Reading a Nanobody Interface One Swap at a Time

The target, a DUF4440 domain-containing protein from Pseudomonas: MSMQMKARIRELEARLHQREVQLDESILRALLAEGFVEFGASGQVWTKTDVITGLQNEAFVARTIHDFELRELAADIVLATYRCGSSSADGVVSFSLRSSIWRKHLDDWQMVFHQGTKIPSLL

The starting binder, a 117-residue nanobody: QVQLQESGGGLVQAGGSLRLSCAASGSSTSGWFVGWYRQAPGKQRELVAVILGGGTAYADSVKGRFTISRDNAKNTVYLQMDSLRPEDTAVYYCNAYDSTVGNEEYWGQGTQVTVSS

Predicted complex (target, then binder):
Amino acid sequence: MSMQMKARIRELEARLHQREVQLDESILRALLAEGFVEFGASGQVWTKTDVITGLQNEAFVARTIHDFELRELAADIVLATYRCGSSSADGVVSFSLRSSIWRKHLDDWQMVFHQGTKIPSLL
Amino acid sequence: QVQLQESGGGLVQAGGSLRLSCAASGSSTSGWFVGWYRQAPGKQRELVAVILGGGTAYADSVKGRFTISRDNAKNTVYLQMDSLRPEDTAVYYCNAYDSTVGNEEYWGQGTQVTVSS
Repeated sequence: MSMQMKARIRELEARLHQREVQLDESILRALLAEGFVEFGASGQVWTKTDVITGLQNEAFVARTIHDFELRELAADIVLATYRCGSSSADGVVSFSLRSSIWRKHLDDWQMVFHQGTKIPSLL
Repeated sequence: QVQLQESGGGLVQAGGSLRLSCAASGSSTSGWFVGWYRQAPGKQRELVAVILGGGTAYADSVKGRFTISRDNAKNTVYLQMDSLRPEDTAVYYCNAYDSTVGNEEYWGQGTQVTVSS
């Protein structure tokens, strides 16, 4: 797996954390696969439509990507894993473990699956 | 390109205090993620305190004893360490990310803290 592929997927993950992207439905529809599903850190399941609508109505959360790893599962299918720091408007900082499955379609990558798991402490 | 320089480490008796500094140069780090990690000999590096935006968080092992703060005018993040214990002995590293663009990661070279019993 090339360093260019790892850097590209990391960039796409970071784009989904940007408020300007989260508010742009056409960009979100391009980045999320038609069958996209997210298992949220709170145990809720979000469809593609749920995520697009939710991001447009939720307060912004600043996020950071740490310990990013990429594994090729099959041709044009990769697993991304990382630790995510989050700072809400309330000033609460927390960490979660994140996993995503990305699938290449034509010349584009789309996220097929995302899961967050809240970490109870920094340790 | 940002460079981080830690300072303020040293030898201190148990129960004492130290203040570590993480001075950044090359660009403003206002609002960035800044974390203090530590690594004792033979152990994995652990995150002990973070500041992101206006929020902070601490590892359970240091909560109530360590305080992270930011001085934007000096482009510096501090770790005030009080009630130090021998198990706090480690090399302390600062780590920073620009959480607004690209999440580019930066590390300092570390500063030694030694707490004698």

The site centers on target strands carrying Thr64, His66, Ser86 and Phe95, bordered by loop residues Ser87, Val93 and Leu122 and by helical Arg10. Initially, binder Phe33 in CDR1 rests on Thr64, His66 and Phe95, and framework Leu47 on Phe95 and Leu122. The binder's CDR2 loop covers Ser86, Ser87 and Val93, while CDR3 reaches Thr64, His66 and Arg10. Numbering runs sequentially along each chain.

All structures and binding changes here are computed predictions, unconfirmed by measurement. Each round makes its swaps on the incumbent, the best design so far.

Problem: In round 1, does Tyr97Arg in CDR3 impair predicted binding?

Solution: No, predicted binding improves, and this variant becomes the incumbent. Tyrosine lay against target Thr64 and His66, hydrogen bonding to the histidine; arginine keeps only the His66 interactions. Binder Gly55 gains a backbone hydrogen bond to target Ser87, while binder Asn103 loses one to target Arg10. These trades do not clearly explain the gain.

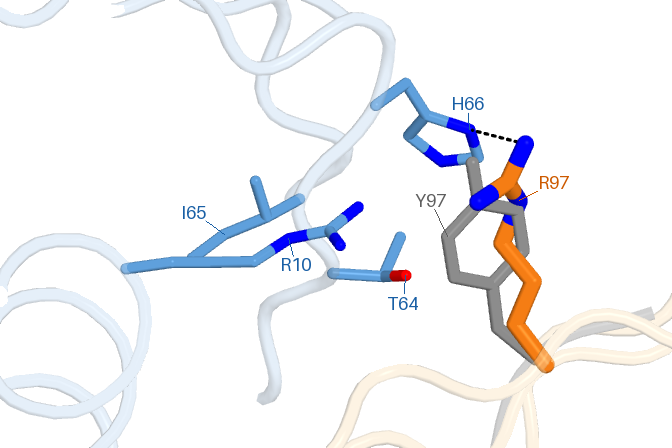
Tyr97Arg near target Thr64 and His66, with the old side chain gray, the new one orange and target residues blue. Only one of the repeated predictions is pictured each time, with dashes for its possible hydrogen bonds; the text goes by what most predictions agree on, which may be fewer bonds.

Problem: In round 2, is Arg97Glu + Ser99Val + Val101Thr, all in CDR3, tolerated without loss of predicted affinity?

Solution: Yes, predicted affinity even improves, and all three swaps carry forward. Position 97 leaves target His66 to lie against Thr64 and Ile65, hydrogen bonding to the Ile65 backbone. Where Ser99 grazed target Arg63, valine settles on Ala62 and Thr64. Position 101 trades packing on target Glu11 for a light touch on Gln18.

Binder Asn103 regains its bond to target Arg10, meets Ala14 and bonds to the Arg63 backbone, although binder Gly55 and Thr56 lose backbone bonds to target Ser87 and Gly91, respectively. A better-seated CDR3 may explain the gain, but no single swap can take the credit.

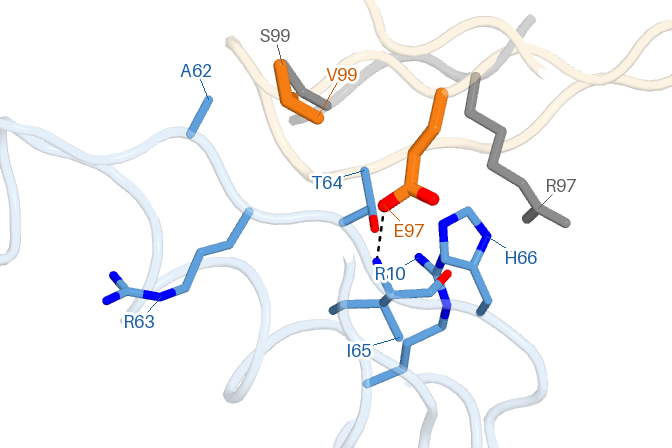
Arg97Glu and Ser99Val beside target Ala62, Arg63, Thr64, Ile65 and His66.

Problem: For round 3, consider Gly55Ala in CDR2. Does it raise, lower or preserve predicted binding?

Solution: It lowers predicted binding sharply, so the incumbent stays. Glycine only brushed target Gly91 and Val93, whereas alanine presses on Ser87, Gly91 and Val92. Meanwhile, binder Glu97, Val99 and Asn103 lose their packing on target Ile65, Ala62 and Ala14, respectively. Even one added methyl group may unseat a distant loop.

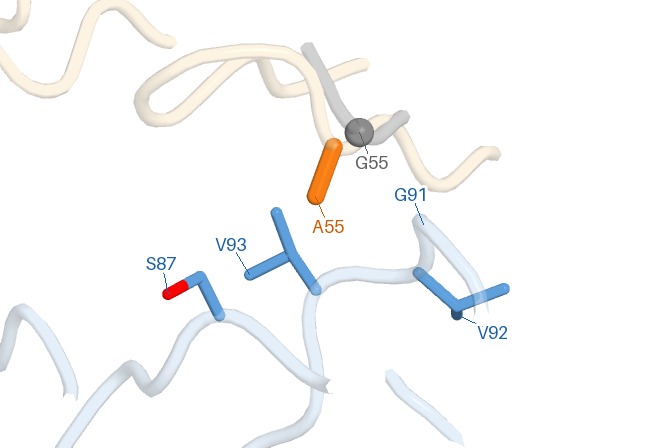
Gly55Ala beside target Ser87, Gly91, Val92 and Val93.

Problem: In round 4, would Val50Ile in CDR2 outcompete the incumbent for the target?

Solution: No, it is predicted to lose by a wide margin. Valine nestles among target Val93, Phe95 and Leu122, but isoleucine yields no reliable bound arrangement. Both are hydrophobic, so the likely trouble is an extra carbon in an already snug space.

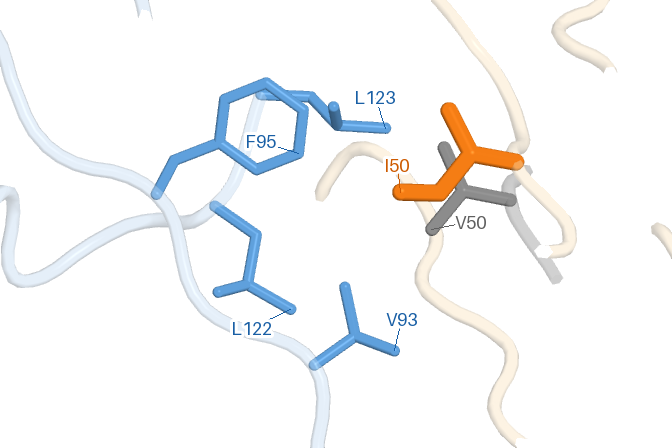
Val50Ile beside target Val93, Phe95, Leu122 and Leu123.

Problem: In round 5, does Gly55Asn in CDR2 impair predicted binding?

Solution: Yes, predicted binding suffers severely. Glycine's light touch on target Gly91 and Val93 gives way to a complex that cannot be modelled with confidence. With both alanine and asparagine faring badly, this position probably needs glycine's small size or backbone freedom.

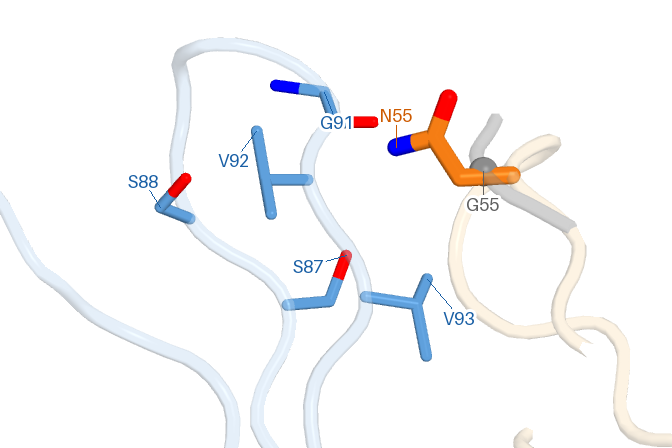
Gly55Asn near target Ser87, Gly91, Val92 and Val93.

Problem: In round 6, is Val99Phe + Gly102Glu + Glu105Arg, all in CDR3, tolerated without loss of predicted affinity?

Solution: No, predicted affinity falls steeply, and the binder's placement becomes uncertain. Val99 sat on target Ala62 and Thr64, Gly102 skimmed Arg10, Ala14 and Gln18, and Glu105 skimmed Arg10 and His66. Added bulk could crowd the loop, and a new arginine could repel target Arg10, but these effects cannot be separated.

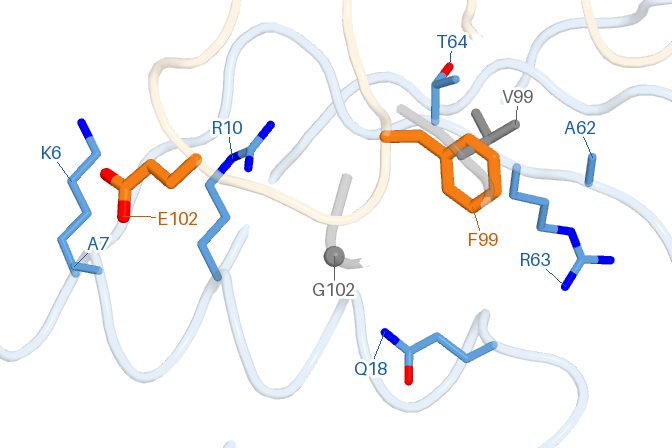
Val99Phe and Gly102Glu near target Arg10, Gln18, Ala62 and Thr64.

Problem: For round 7, consider Leu52Asp in CDR2. Does it raise, lower or preserve predicted binding?

Solution: It lowers predicted binding greatly, leaving no dependable model of the complex. Leucine covers target Ala62, Ser86 and Ser87 and makes a backbone hydrogen bond to Ser87. Aspartate probably gives up that packing while burying a charge against uncharged neighbors.

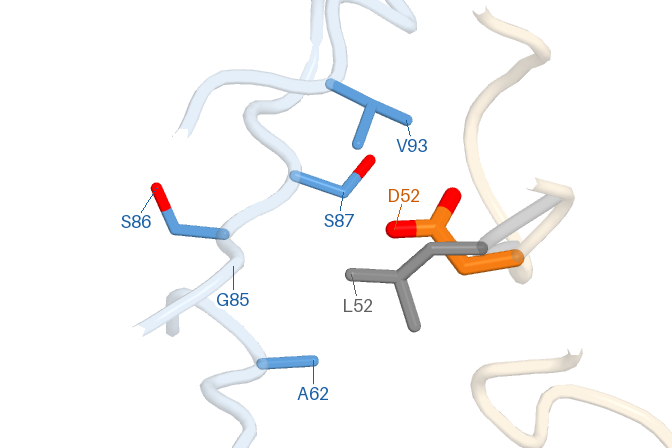
Leu52Asp, laid onto the incumbent's pose, near target Ala62, Ser86 and Ser87.

Problem: In round 8, would Ala59Phe in CDR2 + Asn103Leu + Glu104Trp in CDR3 outcompete the incumbent?

Solution: No, it is expected to fall far behind. Position 59 moves from grazing target Leu122 to packing on Leu123, while position 104 still only skims Arg10. Leu103 keeps the backbone bond to target Arg10 but exchanges Ala14 and Ile65 for Glu11, and lacks the amide that could bond to the Arg63 backbone.

Binder Thr101 gains a backbone bond to target Gln18, but binder Val50, Glu97 and Val99 lose their packing on target Leu122, Ile65 and Thr64, respectively. Together, the greasier side chains seem to disturb more than they add.

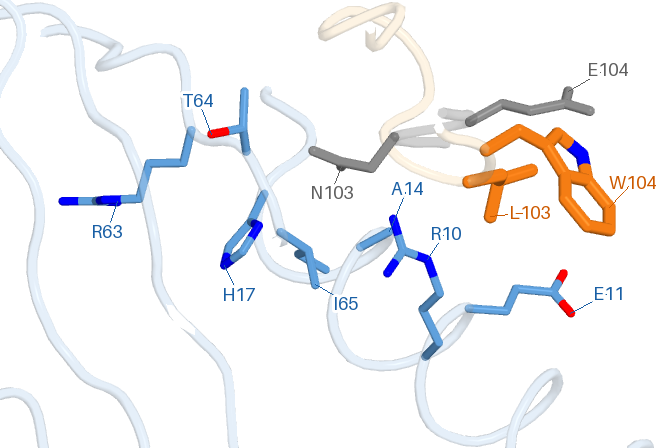
Asn103Leu and Glu104Trp near target Arg10, Glu11, Ala14, Arg63 and Ile65.

Problem: In round 9, does Thr56Ile + Ala59Trp in CDR2 + Asn103Gln in CDR3 impair predicted binding?

Solution: Yes, heavily, and no convincing complex is predicted. Thr56 lightly touched target Gly91 and Val93, and Ala59 lightly touched Leu122. Asn103 linked target Arg10, Ala14, Arg63 and Ile65. All three replacements are larger, so crowding is plausible, though its source is unclear.

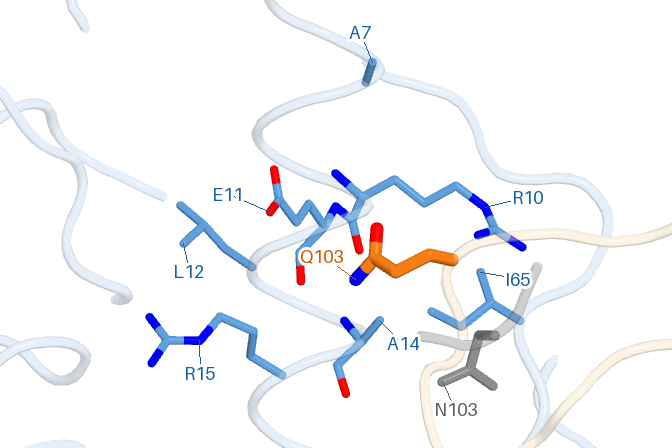
Asn103Gln, laid onto the incumbent's pose, near target Arg10, Ala14 and Ile65.

Problem: In round 10, is Phe33Asp in CDR1 tolerated without loss of predicted affinity?

Solution: No, predicted affinity drops drastically, and the binder finds no trustworthy position. The phenylalanine ring spans target Thr64, His66 and Phe95. A short, charged side chain presumably cannot replace its broad contact with this partly aromatic surface.

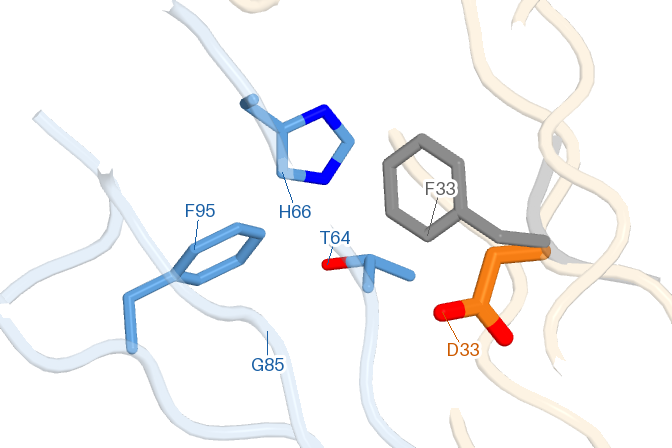
Phe33Asp, laid onto the incumbent's pose, near target Thr64, His66 and Phe95.

Problem: For round 11, consider Phe33Gly in CDR1 + Thr101Phe + Gly102Pro in CDR3. Does it raise, lower or preserve predicted binding?

Solution: It lowers predicted binding markedly, and the docking is unresolved. The ring covering target Thr64, His66 and Phe95 disappears. Thr101 and Gly102, which only brushed the target around Gln18, become bulkier and stiffer, respectively. Losing the ring fits round 10, but the CDR3 swaps may also contribute.

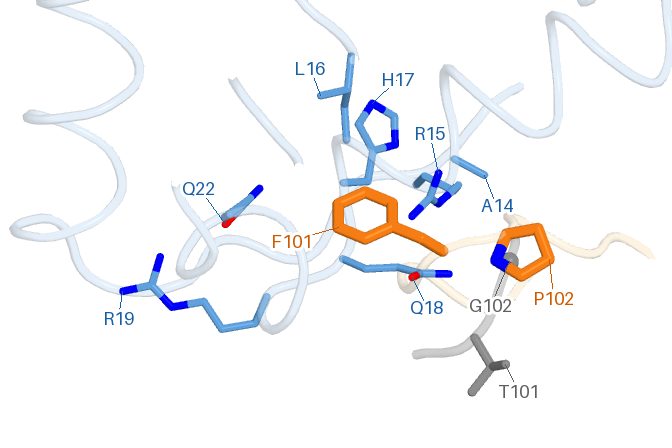
Thr101Phe and Gly102Pro, laid onto the incumbent's pose, near target Ala14, His17 and Gln18.

Problem: In round 12, would Glu105Asp in CDR3 outcompete the incumbent?

Solution: No, it is predicted to trail badly. Glutamate just reaches target Arg10 and His66, while aspartate makes no lasting contact. Binder Glu97, Val99 and Asn103 also come away from target Ile65, Ala62 and Ala14, respectively. The charge is unchanged, so glutamate's length may help position the loop, though its own faint contacts hardly explain so large a loss.

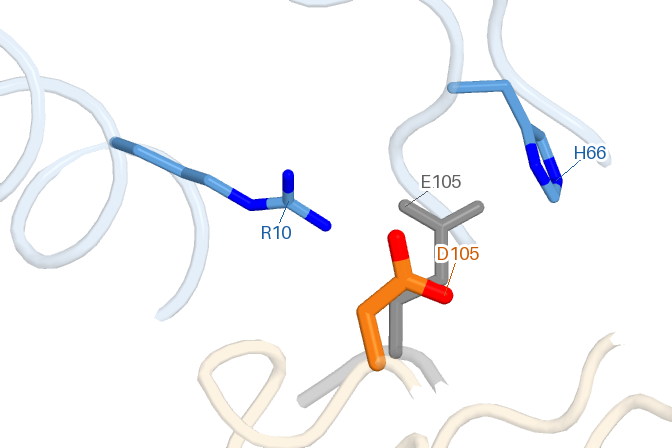
Glu105Asp near target Arg10 and His66.

Problem: In round 13, does Ala57Asn in CDR2 impair predicted binding?

Solution: No, predicted binding improves, making this the new incumbent. Alanine simply rested on target Val93. Asparagine keeps that contact, hydrogen bonds to the Val93 backbone and reaches Leu122, while binder Thr56 recovers its backbone bond with target Gly91. The amide probably helps because even a hydrophobic residue offers polar backbone atoms.

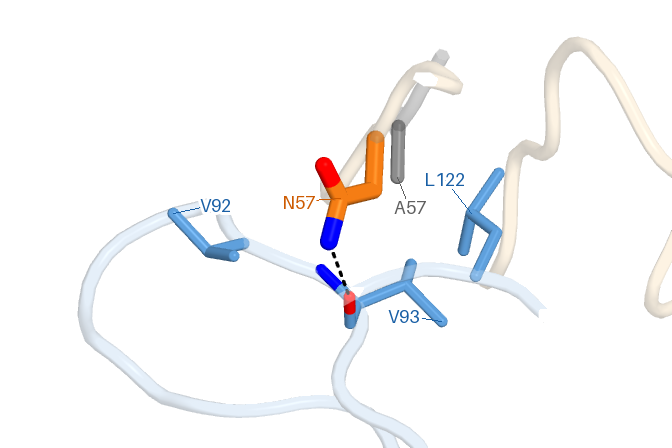
Ala57Asn beside target Val92, Val93 and Leu122.

Problem: In round 14, is Phe33Ile in CDR1 + Leu52Phe + Thr56Ile in CDR2 tolerated without loss of predicted affinity?

Solution: No, much predicted affinity is lost, and no credible pose emerges. Phe33 covered target Thr64, His66 and Phe95; Leu52 covered Ala62, Ser86, Ser87 and Val93; and Thr56 paired its backbone with Gly91 and Val93. The replacements are all hydrophobic, which suggests that shape matters too, but none can be blamed individually.

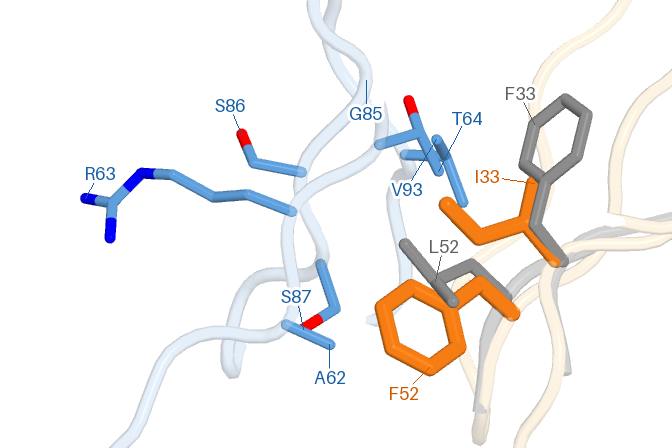
Leu52Phe and Phe33Ile, laid onto the incumbent's pose, near target Ala62, Thr64, Ser86, Ser87 and Val93.

Problem: For round 15, consider Val99Pro in CDR3. Does it raise, lower or preserve predicted binding?

Solution: It lowers predicted binding sharply. Valine packed against target Ala62 and Thr64, whereas proline merely grazes Arg63 and Thr64. Binder Thr100 and Gly102 gain backbone bonds to target Gln18 and Arg10, respectively, but binder Asn103 loses its hold on target Ala14, Arg63 and Ile65. Proline's constrained backbone probably reshapes the loop.

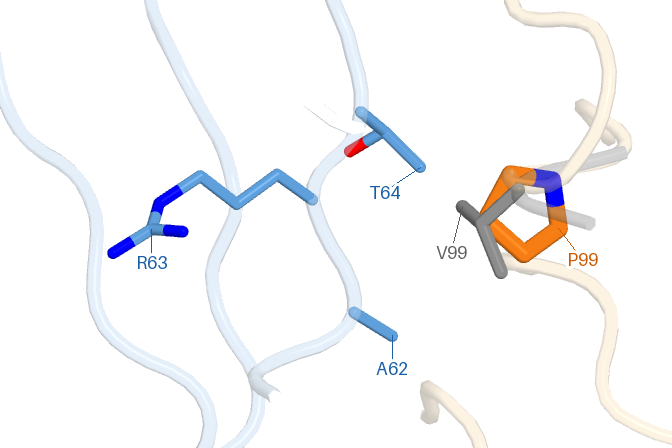
Val99Pro beside target Ala62, Arg63 and Thr64.

Problem: In round 16, would Glu97Pro in CDR3 outcompete the incumbent?

Solution: No, it is expected to lose heavily. The binder shifts, and proline meets target His66 in place of Thr64 and Ile65, without the bond to the Ile65 backbone. Binder Gly55 gains a backbone bond to target Ser87, but framework Tyr37 loses its hydrogen bond to target Arg83. Binder Leu47 and Val99 also leave target Phe95 and Ala62, respectively. Glutamate may anchor the whole arrangement.

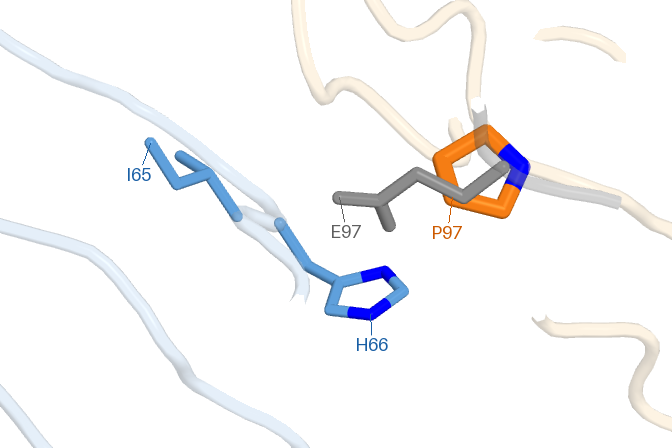
Glu97Pro near target Ile65 and His66, with the old binder laid onto the new pose.

Problem: In round 17, does Glu97Leu in CDR3 impair predicted binding?

Solution: Yes, predicted binding is impaired, though less than with proline, and the incumbent stays. Leucine also rests on target His66, giving up Thr64 and Ile65. Binder Tyr37, Val99 and Asn103 lose their interactions with target Arg83, Ala62 and Ala14, respectively. Since leucine leaves the backbone flexible, the missing hydrogen bond to Ile65 is a likely cause common to both swaps.

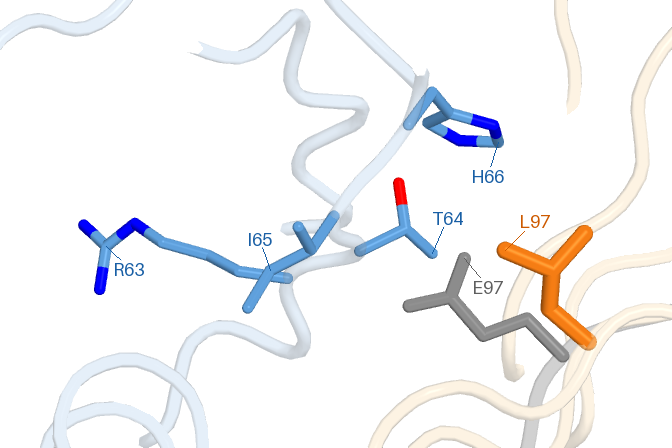
Glu97Leu beside target Thr64, Ile65 and His66.

The best design overall comes from round 13 and differs from the start by Ala57Asn + Tyr97Glu + Ser99Val + Val101Thr. It is predicted to bind far better than the starting nanobody, with a confidently modelled interface.

Its sequence: QVQLQESGGGLVQAGGSLRLSCAASGSSTSGWFVGWYRQAPGKQRELVAVILGGGTNYADSVKGRFTISRDNAKNTVYLQMDSLRPEDTAVYYCNAEDVTTGNEEYWGQGTQVTVSS

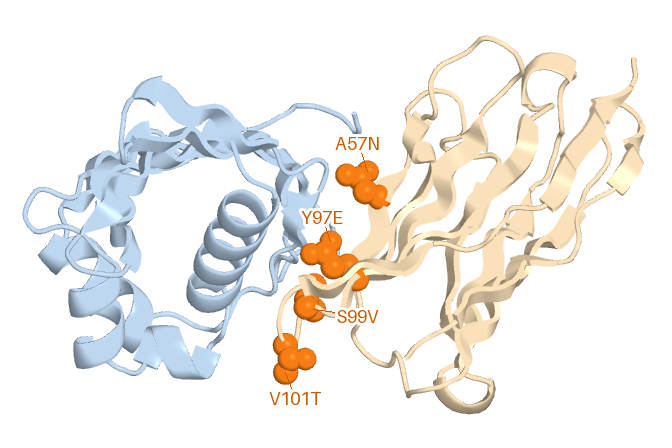
The final complex, with the target pale blue, the binder pale orange and side chains that differ from the start shown as orange spheres.

For this target, the predictions favor closely fitted hydrophobic packing. On the binder, that means an aromatic Phe33 over target Thr64, His66 and Phe95, and a compact Val50 among target Val93, Phe95 and Leu122, with binder Leu47 alongside. It also means Leu52 across target Ser86 and Ser87, and Val99 on target Ala62 and Thr64.

They also favor polar groups that reach the target's backbone: binder Asn57 to Val93, Glu97 to Ile65 and Asn103 to Arg63, although Asn103 is only ever swapped in combination. Binder Thr56 adds backbone pairing with target Gly91 and Val93, and binder Tyr37 bonds to target Arg83.

The predictions argue against replacing binder Gly55, enlarging Val50, shortening Glu105, putting aspartate at 33 or 52, proline at 97 or 99, or leucine at 97. Above all, they disfavor adding a local contact at the cost of CDR3's fit along target Ala62 to Ile65.